The target was 7,8-dihydroneopterin aldolase from Commensalibacter.

Target sequence: MNFSLVWSGHYDIPLRRIFIRDLILMARIGVYDFEQENTQRIQLNISIGIPEEKGVGPDILSRTVSYADIVDDVKDTVLQTHFHLVETLAETLADRILKDKRIQVVRVMIEKLDIIPETAGVGVEIERWNR

Starting minibinder sequence: SEEREEREFRAYRAAMERFEREPGRESTRLFLAAAEAEAAGDHARADELFGQANALLKVEYPEIDRLRFPEDGTDPVEAARRYQRLVRRFRAER

Modelled complex:
Amino acid sequence: MNFSLVWSGHYDIPLRRIFIRDLILMARIGVYDFEQENTQRIQLNISIGIPEEKGVGPDILSRTVSYADIVDDVKDTVLQTHFHLVETLAETLADRILKDKRIQVVRVMIEKLDIIPETAGVGVEIERWNR
Amino acid sequence: SEEREEREFRAYRAAMERFEREPGRESTRLFLAAAEAEAAGDHARADELFGQANALLKVEYPEIDRLRFPEDGTDPVEAARRYQRLVRRFRAER
Repeated sequence: MNFSLVWSGHYDIPLRRIFIRDLILMARIGVYDFEQENTQRIQLNISIGIPEEKGVGPDILSRTVSYADIVDDVKDTVLQTHFHLVETLAETLADRILKDKRIQVVRVMIEKLDIIPETAGVGVEIERWNR
Repeated sequence: SEEREEREFRAYRAAMERFEREPGRESTRLFLAAAEAEAAGDHARADELFGQANALLKVEYPEIDRLRFPEDGTDPVEAARRYQRLVRRFRAER
């Protein structure tokens, strides 16, 4: 899937994009209790924008945002919480990710994969700015 | 394997062509109703209708159910990725 690189808002400095593409997880989403034994598959695509620095920076981990840490936080959030709506999960993830103030914007797309067999997935995409 | 992927695609294509020719099947009506409920923001009803539609799909189109939820020990995530490839290929060839 081609994830859009164009952010919806204005930003005065260039942004570096760090992303997680096509992460598939088992999740319990929805109100109806019959799915307690039937988790559904969701697919997440997450992009974050941080300010781009000129030149080649130092080769140290502390200068960047760890996508591995974001993946772990996403997994924990999905595992620990029953969300009724995929929209609420997306909003919760965006809020958690934006707690790192280096991150200026996050885009979260979540697809339910098991709803409509003719599709590869159906879902939502949101974008949130740390302003 | 390539041979398994081709066999699965042929099964998927045949099922989808049959599915498209049989409008008004009850599982189809339930999936459409679930989509309408989701679009209207009635997510509890959408989830209920989705569950009913999937249960009925197992009876009406067992070949689709086996592709989505294989009983051969395949990891559910890998099964989902394989199914997505079948869907995308079908769309691309149309």

Nothing was measured experimentally; all structures and effects on binding were computed predictions.

## Trial 1: L57W

L57, in helix 3 of the binder, lay against target P117. Introduced into the starting design, L57W was a predicted improvement for binding and was carried forward as the working design. The tryptophan kept the contact with target P117 and also reached E118, suggesting that its broad ring covered more of this loop. Among other shifts, binder T28 gained a hydrogen bond to target E118, and binder N54 gained one to the backbone of target I115.

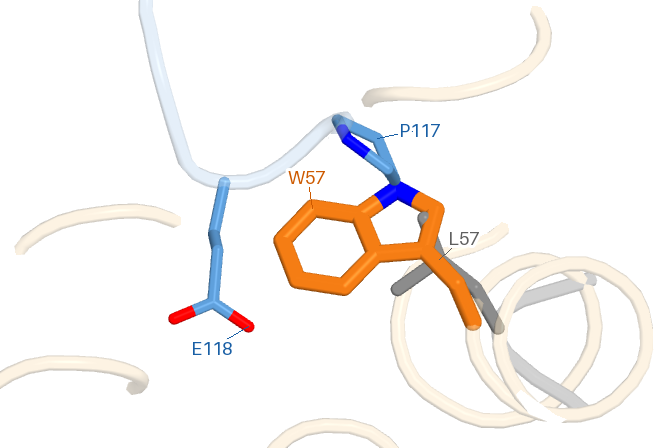
L57W near target P117 and E118, with the old binder laid onto the new pose, the old side chain in gray, the new one in orange and target residues in blue. Throughout, dashed lines are the polar contacts of just the one model drawn; only those that persist from model to model count as bonds in the text.

## Trial 2: N54V/R88H

Binder N54 in helix 3 hydrogen-bonded to the backbone of target I115, and binder R88 in helix 5 formed a salt bridge with target D22. For the N54V/R88H variant, the predicted strength of binding shrank sharply, and the pair was discarded. The variant could not be placed reliably on the target. Valine has no side-chain hydrogen-bonding group, and histidine is shorter than arginine and mostly uncharged, so either mutation could have contributed.

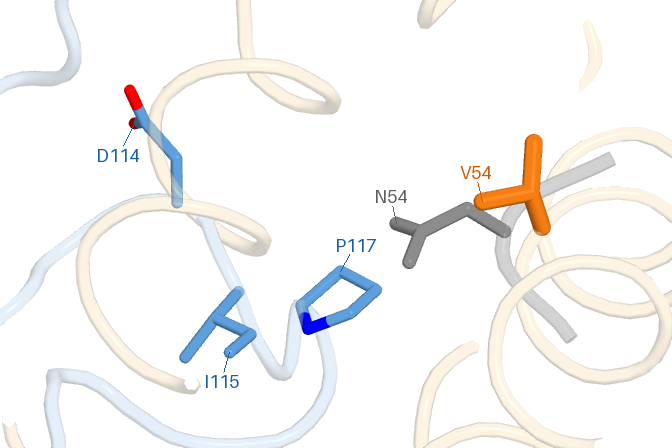
N54V near target D114, I115 and P117, with the variant laid onto the earlier design's pose.

## Trial 3: F50Y/Q84A

Binder F50 in helix 3 sat among target Y32, F34, I115 and I116, while binder Q84 in helix 5 hydrogen-bonded to the backbone of target A120. When binding was modelled for F50Y/Q84A, the result was a large loss relative to the working design, which was left unchanged. No dependable bound structure emerged. A hydroxyl may have been costly to bury in that largely hydrophobic cluster, although its effect could not be separated from removal of the glutamine.

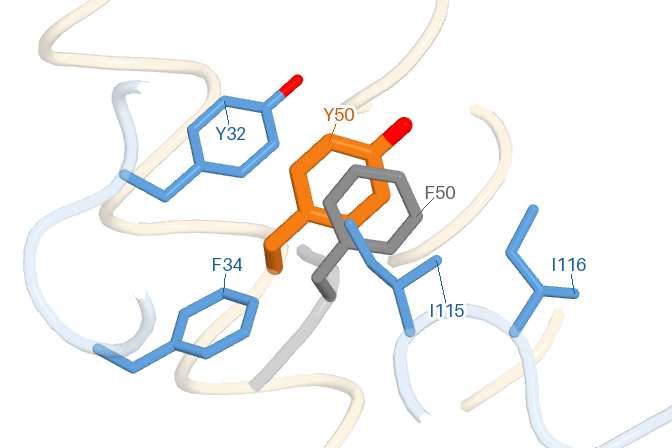
F50Y with target Y32, F34, I115 and I116.

## Trial 4: H43D/R88M/R91Y

Binder H43 in helix 3 grazed target V31 and Y32. In helix 5, R88 paired with target D22, and R91 only brushed target A120. H43D/R88M/R91Y marked a severe regression in computed binding and was rejected. Its position on the target was uncertain, leaving no new contacts to interpret. Removing two positive charges and adding a negative one may have disfavored a site bearing several acidic residues.

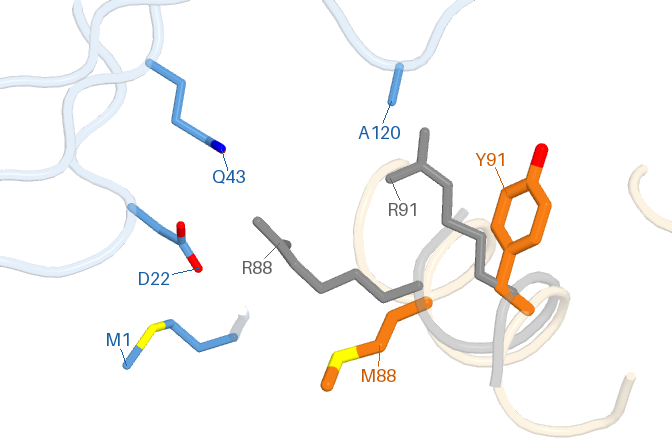
R88M and R91Y near target M1, D22, Q43 and A120, with the variant laid onto the earlier design's pose.

## Trial 5: F31L/D47R

Binder F31 in helix 2 rested on target I116 and P117. Binder D47 in helix 3 touched target Y32 and hydrogen-bonded to the backbone of target D33, close to that residue's negative charge. With F31L/D47R, the modelled hold on the target loosened greatly, and neither mutation was kept.

R47 formed a salt bridge with target D33, but L31 made no persistent contact. Binder F50 also lost target I116, and the hydrogen bonds from binder T28 and N54 disappeared. The new charge pair apparently could not offset a poorer fit along target I115–E118, though neither mutation was tested alone.

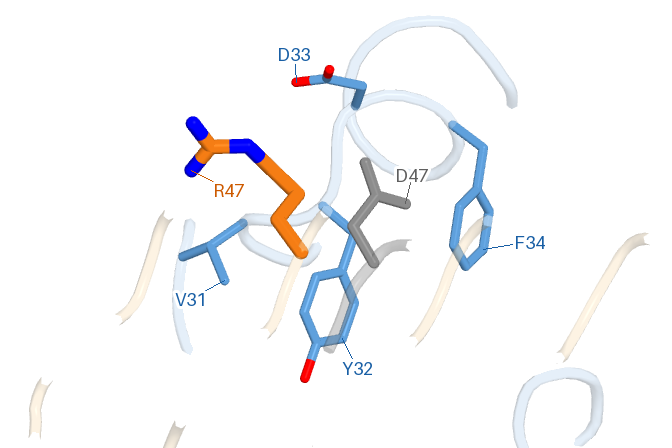
D47R with target V31, Y32, D33 and F34.

## Trial 6: F31Y

F31Y added a hydroxyl to the binder ring that lay over target I116 and P117. The variant showed no clear gain or loss in predicted binding, so phenylalanine stayed. The tyrosine preserved both contacts and reached target E118, while binder N54 lost its hydrogen bond to target I115. Retaining the aromatic ring probably preserved most of the fit in this background.

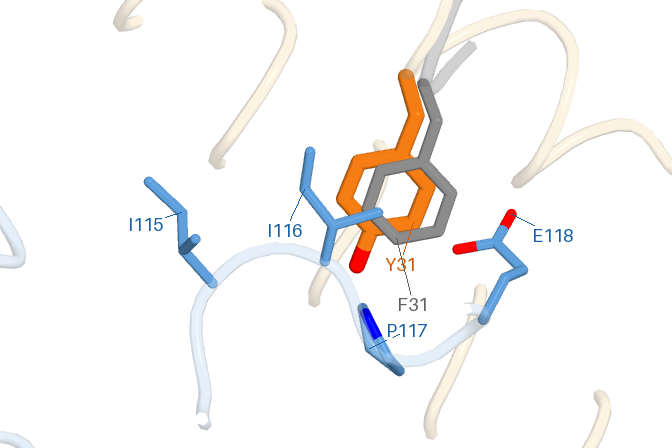
F31Y with target I115, I116, P117 and E118.

## Trial 7: H43Y/V87R

Binder H43 made only glancing contact with target V31 and Y32, and V87 in helix 5 lay against target A120. Introduced together, H43Y/V87R improved predicted binding and entered the working design. Y43 now sat against target Y32, and R87 maintained the contact with target A120. Binder Q84 switched its hydrogen bond from target A120 to Q43, and binder R88 lost its salt bridge. Fuller aromatic packing was a plausible source of the gain, but the arginine may also have helped.

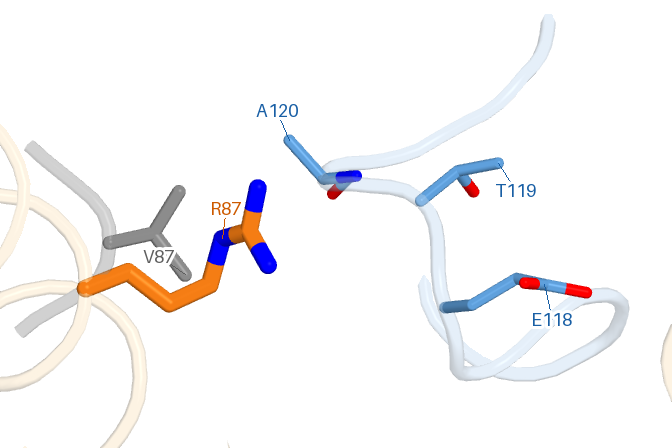
V87R with target E118, T119 and A120.

## Trial 8: D47S/A53G/D65E

Binder D47 touched target Y32 and D33, bonding to the backbone of the latter while bringing two negative charges together. Binder A53 in helix 3 and D65 in helix 4 had no consistent target partners. For D47S/A53G/D65E, the computed strength of binding grew, and all three mutations were adopted. S47 still touched target Y32, E65 just reached target P117, and G53 made no lasting contact. Relief of repulsion from target D33 was a reasonable explanation, although the serine was not tested separately.

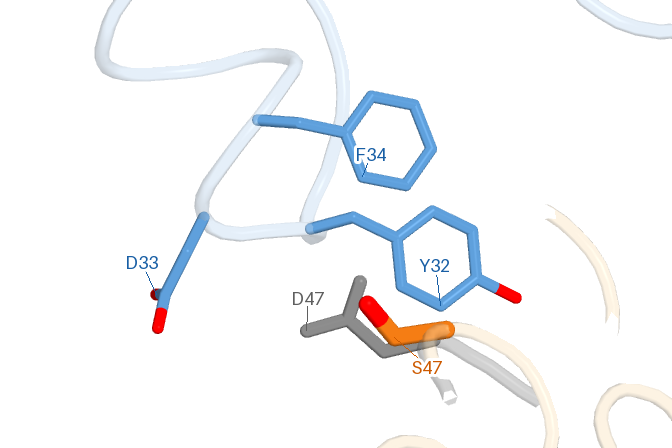
D47S with target Y32, D33 and F34.

## Trial 9: F31Y

F31Y was applied to the updated working design, in which F31 still covered target I116 and P117. Modelling of binding gave a loss relative to that design, and the mutation was set aside. The tyrosine touched the same residues, so the contacts did not explain the decline. The contrast with trial 6 suggested that tolerance of the hydroxyl depended on the rest of the binder.

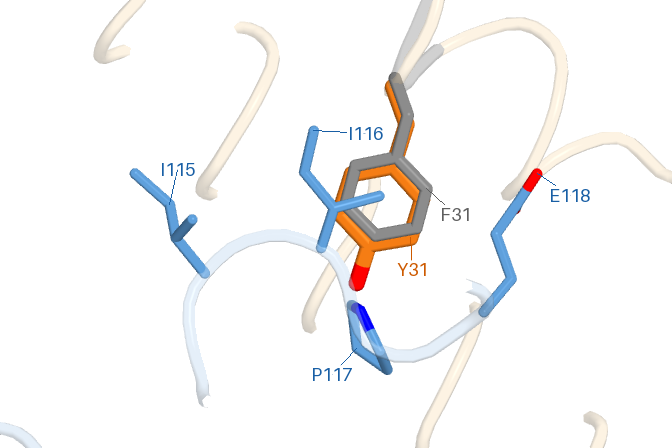
F31Y beside target I115, I116, P117 and E118.

## Trial 10: Y12F/N54G

Binder Y12 in helix 1 had no stable target contact, whereas binder N54 hydrogen-bonded to the backbone of target I115 and touched target P117. Y12F/N54G represented an advance in predicted binding and became the working design. Neither new residue engaged the target consistently, but binder R87 gained a hydrogen bond to the backbone of target E118 and a contact with T119. Removing the side chain at position 54 may have let the binder settle differently against this loop, though an indirect effect of Y12F remained possible.

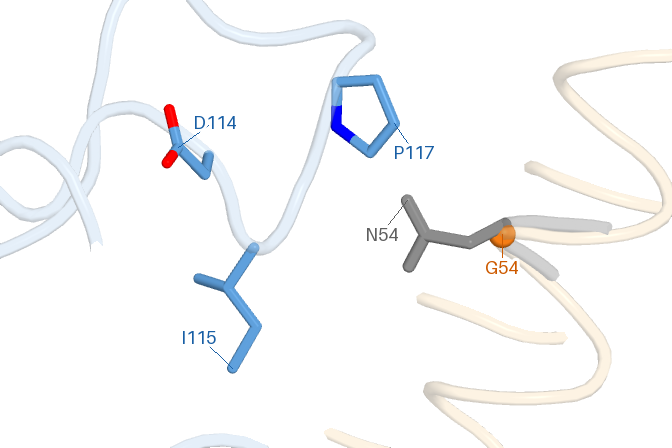
N54G with target D114, I115 and P117.

## Trial 11: R87H

Binder R87 bonded to the backbone of target E118 and lay along target T119 and A120. With R87H, the predicted hold on the target was essentially unchanged, and arginine was retained. The histidine touched only target A120, which suggested that the additional arginine contacts were dispensable and were unlikely to explain the preceding gain on their own.

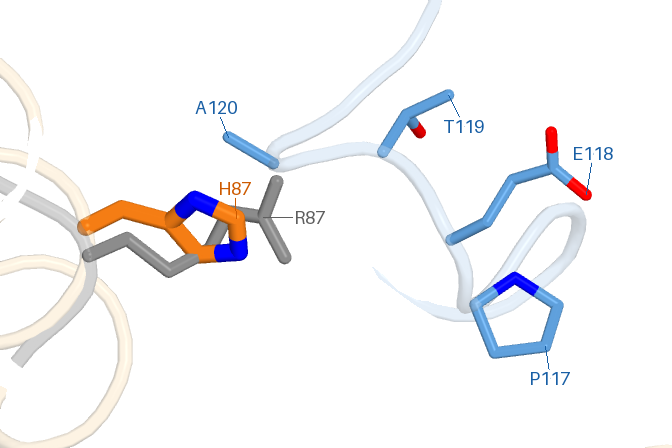
R87H with target P117, E118, T119 and A120.

## Trial 12: Y83A

Y83A removed a ring in binder helix 5 that only skimmed target P117. The variant was predicted to bind less well and was dropped. A83 had no regular target contact. Binder R87 exchanged its backbone hydrogen bond with target E118 for bonds with P117 and T119, and binder Q84 gained one to target Q43. The tyrosine may have filled space or supported neighboring binder side chains in a way that these bonds could not replace.

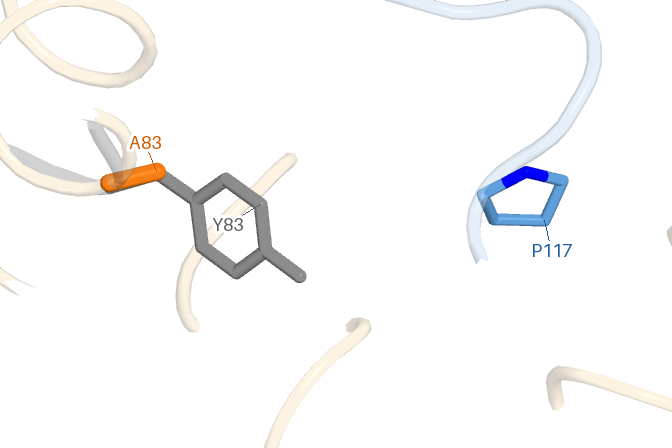
Y83A with target P117.

## Trial 13: F31L/E65D/Y83F

Binder F31 lay on target I116 and P117, while binder E65 and Y83 each lightly touched that proline. Introduced into the working design, F31L/E65D/Y83F was a major setback for predicted binding and was not retained. L31 reached only target P117, D65 and F83 lost their light contacts, and binder R87 disengaged from target E118 and T119. Thinner packing around the proline was a likely cause. Both variants containing F31L fared very poorly, which cast suspicion on the leucine without isolating it.

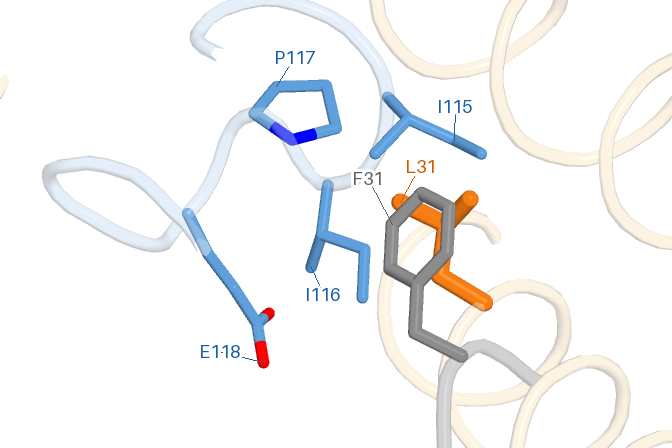
F31L with target I115, I116, P117 and E118.

## Trial 14: R87L/R88N

Binder R87 contacted target E118, T119 and A120, and binder R88 was again paired with target D22 in the working design. For R87L/R88N, the expected strength of binding shrank, so both arginines stayed. L87 touched only target A120, and N88 had no lasting partner, although binder R81 and Q84 gained hydrogen bonds to the target. Since R87H had been tolerated, loss of the salt bridge or of overall positive charge was a plausible cause, but a poor fit of leucine was not excluded.

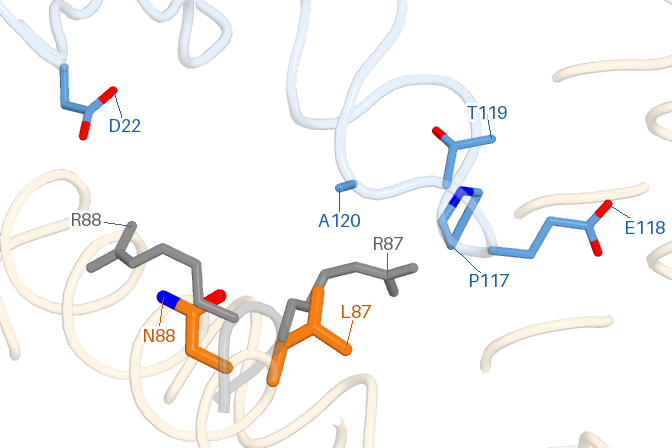
R87L and R88N with target D22 and P117–A120.

## Trial 15: E65Y

Binder E65 in helix 4 made marginal contact with target P117. When binding was computed for E65Y, the result was a large loss relative to the working design, and glutamate was kept. No reliable bound arrangement was found, so the contacts offered no explanation. The bulky ring may have crowded the residues around the proline or disturbed the binder's own packing.

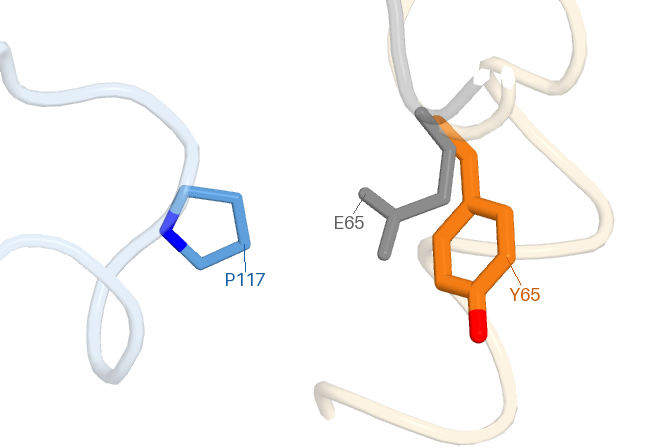
E65Y near target P117, with the variant laid onto the earlier design's pose.

## Trial 16: F31N

F31N replaced the binder ring over target I116 and P117 with a small polar amide. The variant bound less well in the prediction and was discarded. N31 formed a hydrogen bond to target E118 but gave up both nonpolar contacts, suggesting that covering the isoleucine and proline was worth more than the added bond.

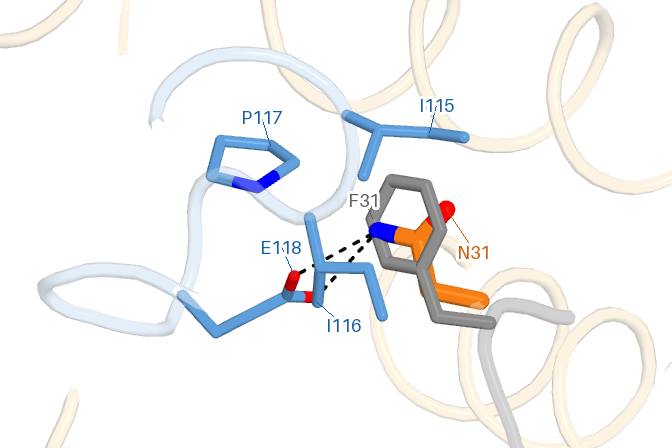
F31N with target I115, I116, P117 and E118.

## Final design and target preferences

The best design was the one obtained in trial 10, carrying Y12F/H43Y/D47S/A53G/N54G/L57W/D65E/V87R. It was predicted to bind far better than the starting design, and its interface was modelled with confidence.

Final sequence: SEEREEREFRAFRAAMERFEREPGRESTRLFLAAAEAEAAGDYARASELFGQGGALWKVEYPEIERLRFPEDGTDPVEAARRYQRLRRRFRAER

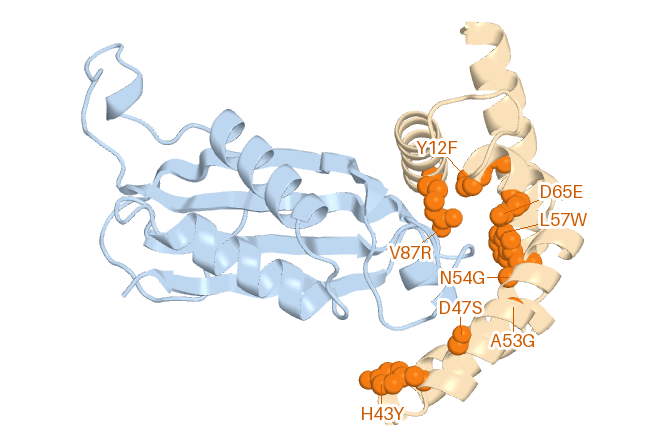
The whole final complex, with the target in pale blue, the binder in pale orange and side chains that differ from the start as orange spheres.

The predictions favored aromatic coverage of the target loop from I115 to E118, supplied by binder F31, F50 and W57 and supplemented by F19 and a hydrogen bond from T28. Single mutations supported tryptophan over leucine at position 57 and phenylalanine at position 31, where tyrosine was at best neutral. Around target Y32, the favored combination was an aromatic residue at binder position 43 and a small neutral one at 47, near target D33. Glycine suited binder position 54 despite a lost hydrogen bond. These last three preferences came only from combined mutations.

On the other side of the site, binder R68 and F69 met target R41 and D114, and the compact nonpolar binder residues P76, V77 and A80 covered target I24 and M26; none of these was varied. Binder position 87 accepted arginine or histidine against target A120. Arginine appeared preferable at position 88, opposite target D22, although it was never replaced alone.

The predictions argued against smaller side chains at binder position 31 and, less directly, a hydroxyl at 50 or the removal of several positive charges. They also disfavored alanine at 83 and tyrosine at 65, preferring binder Y83 and E65 even though both only grazed target P117.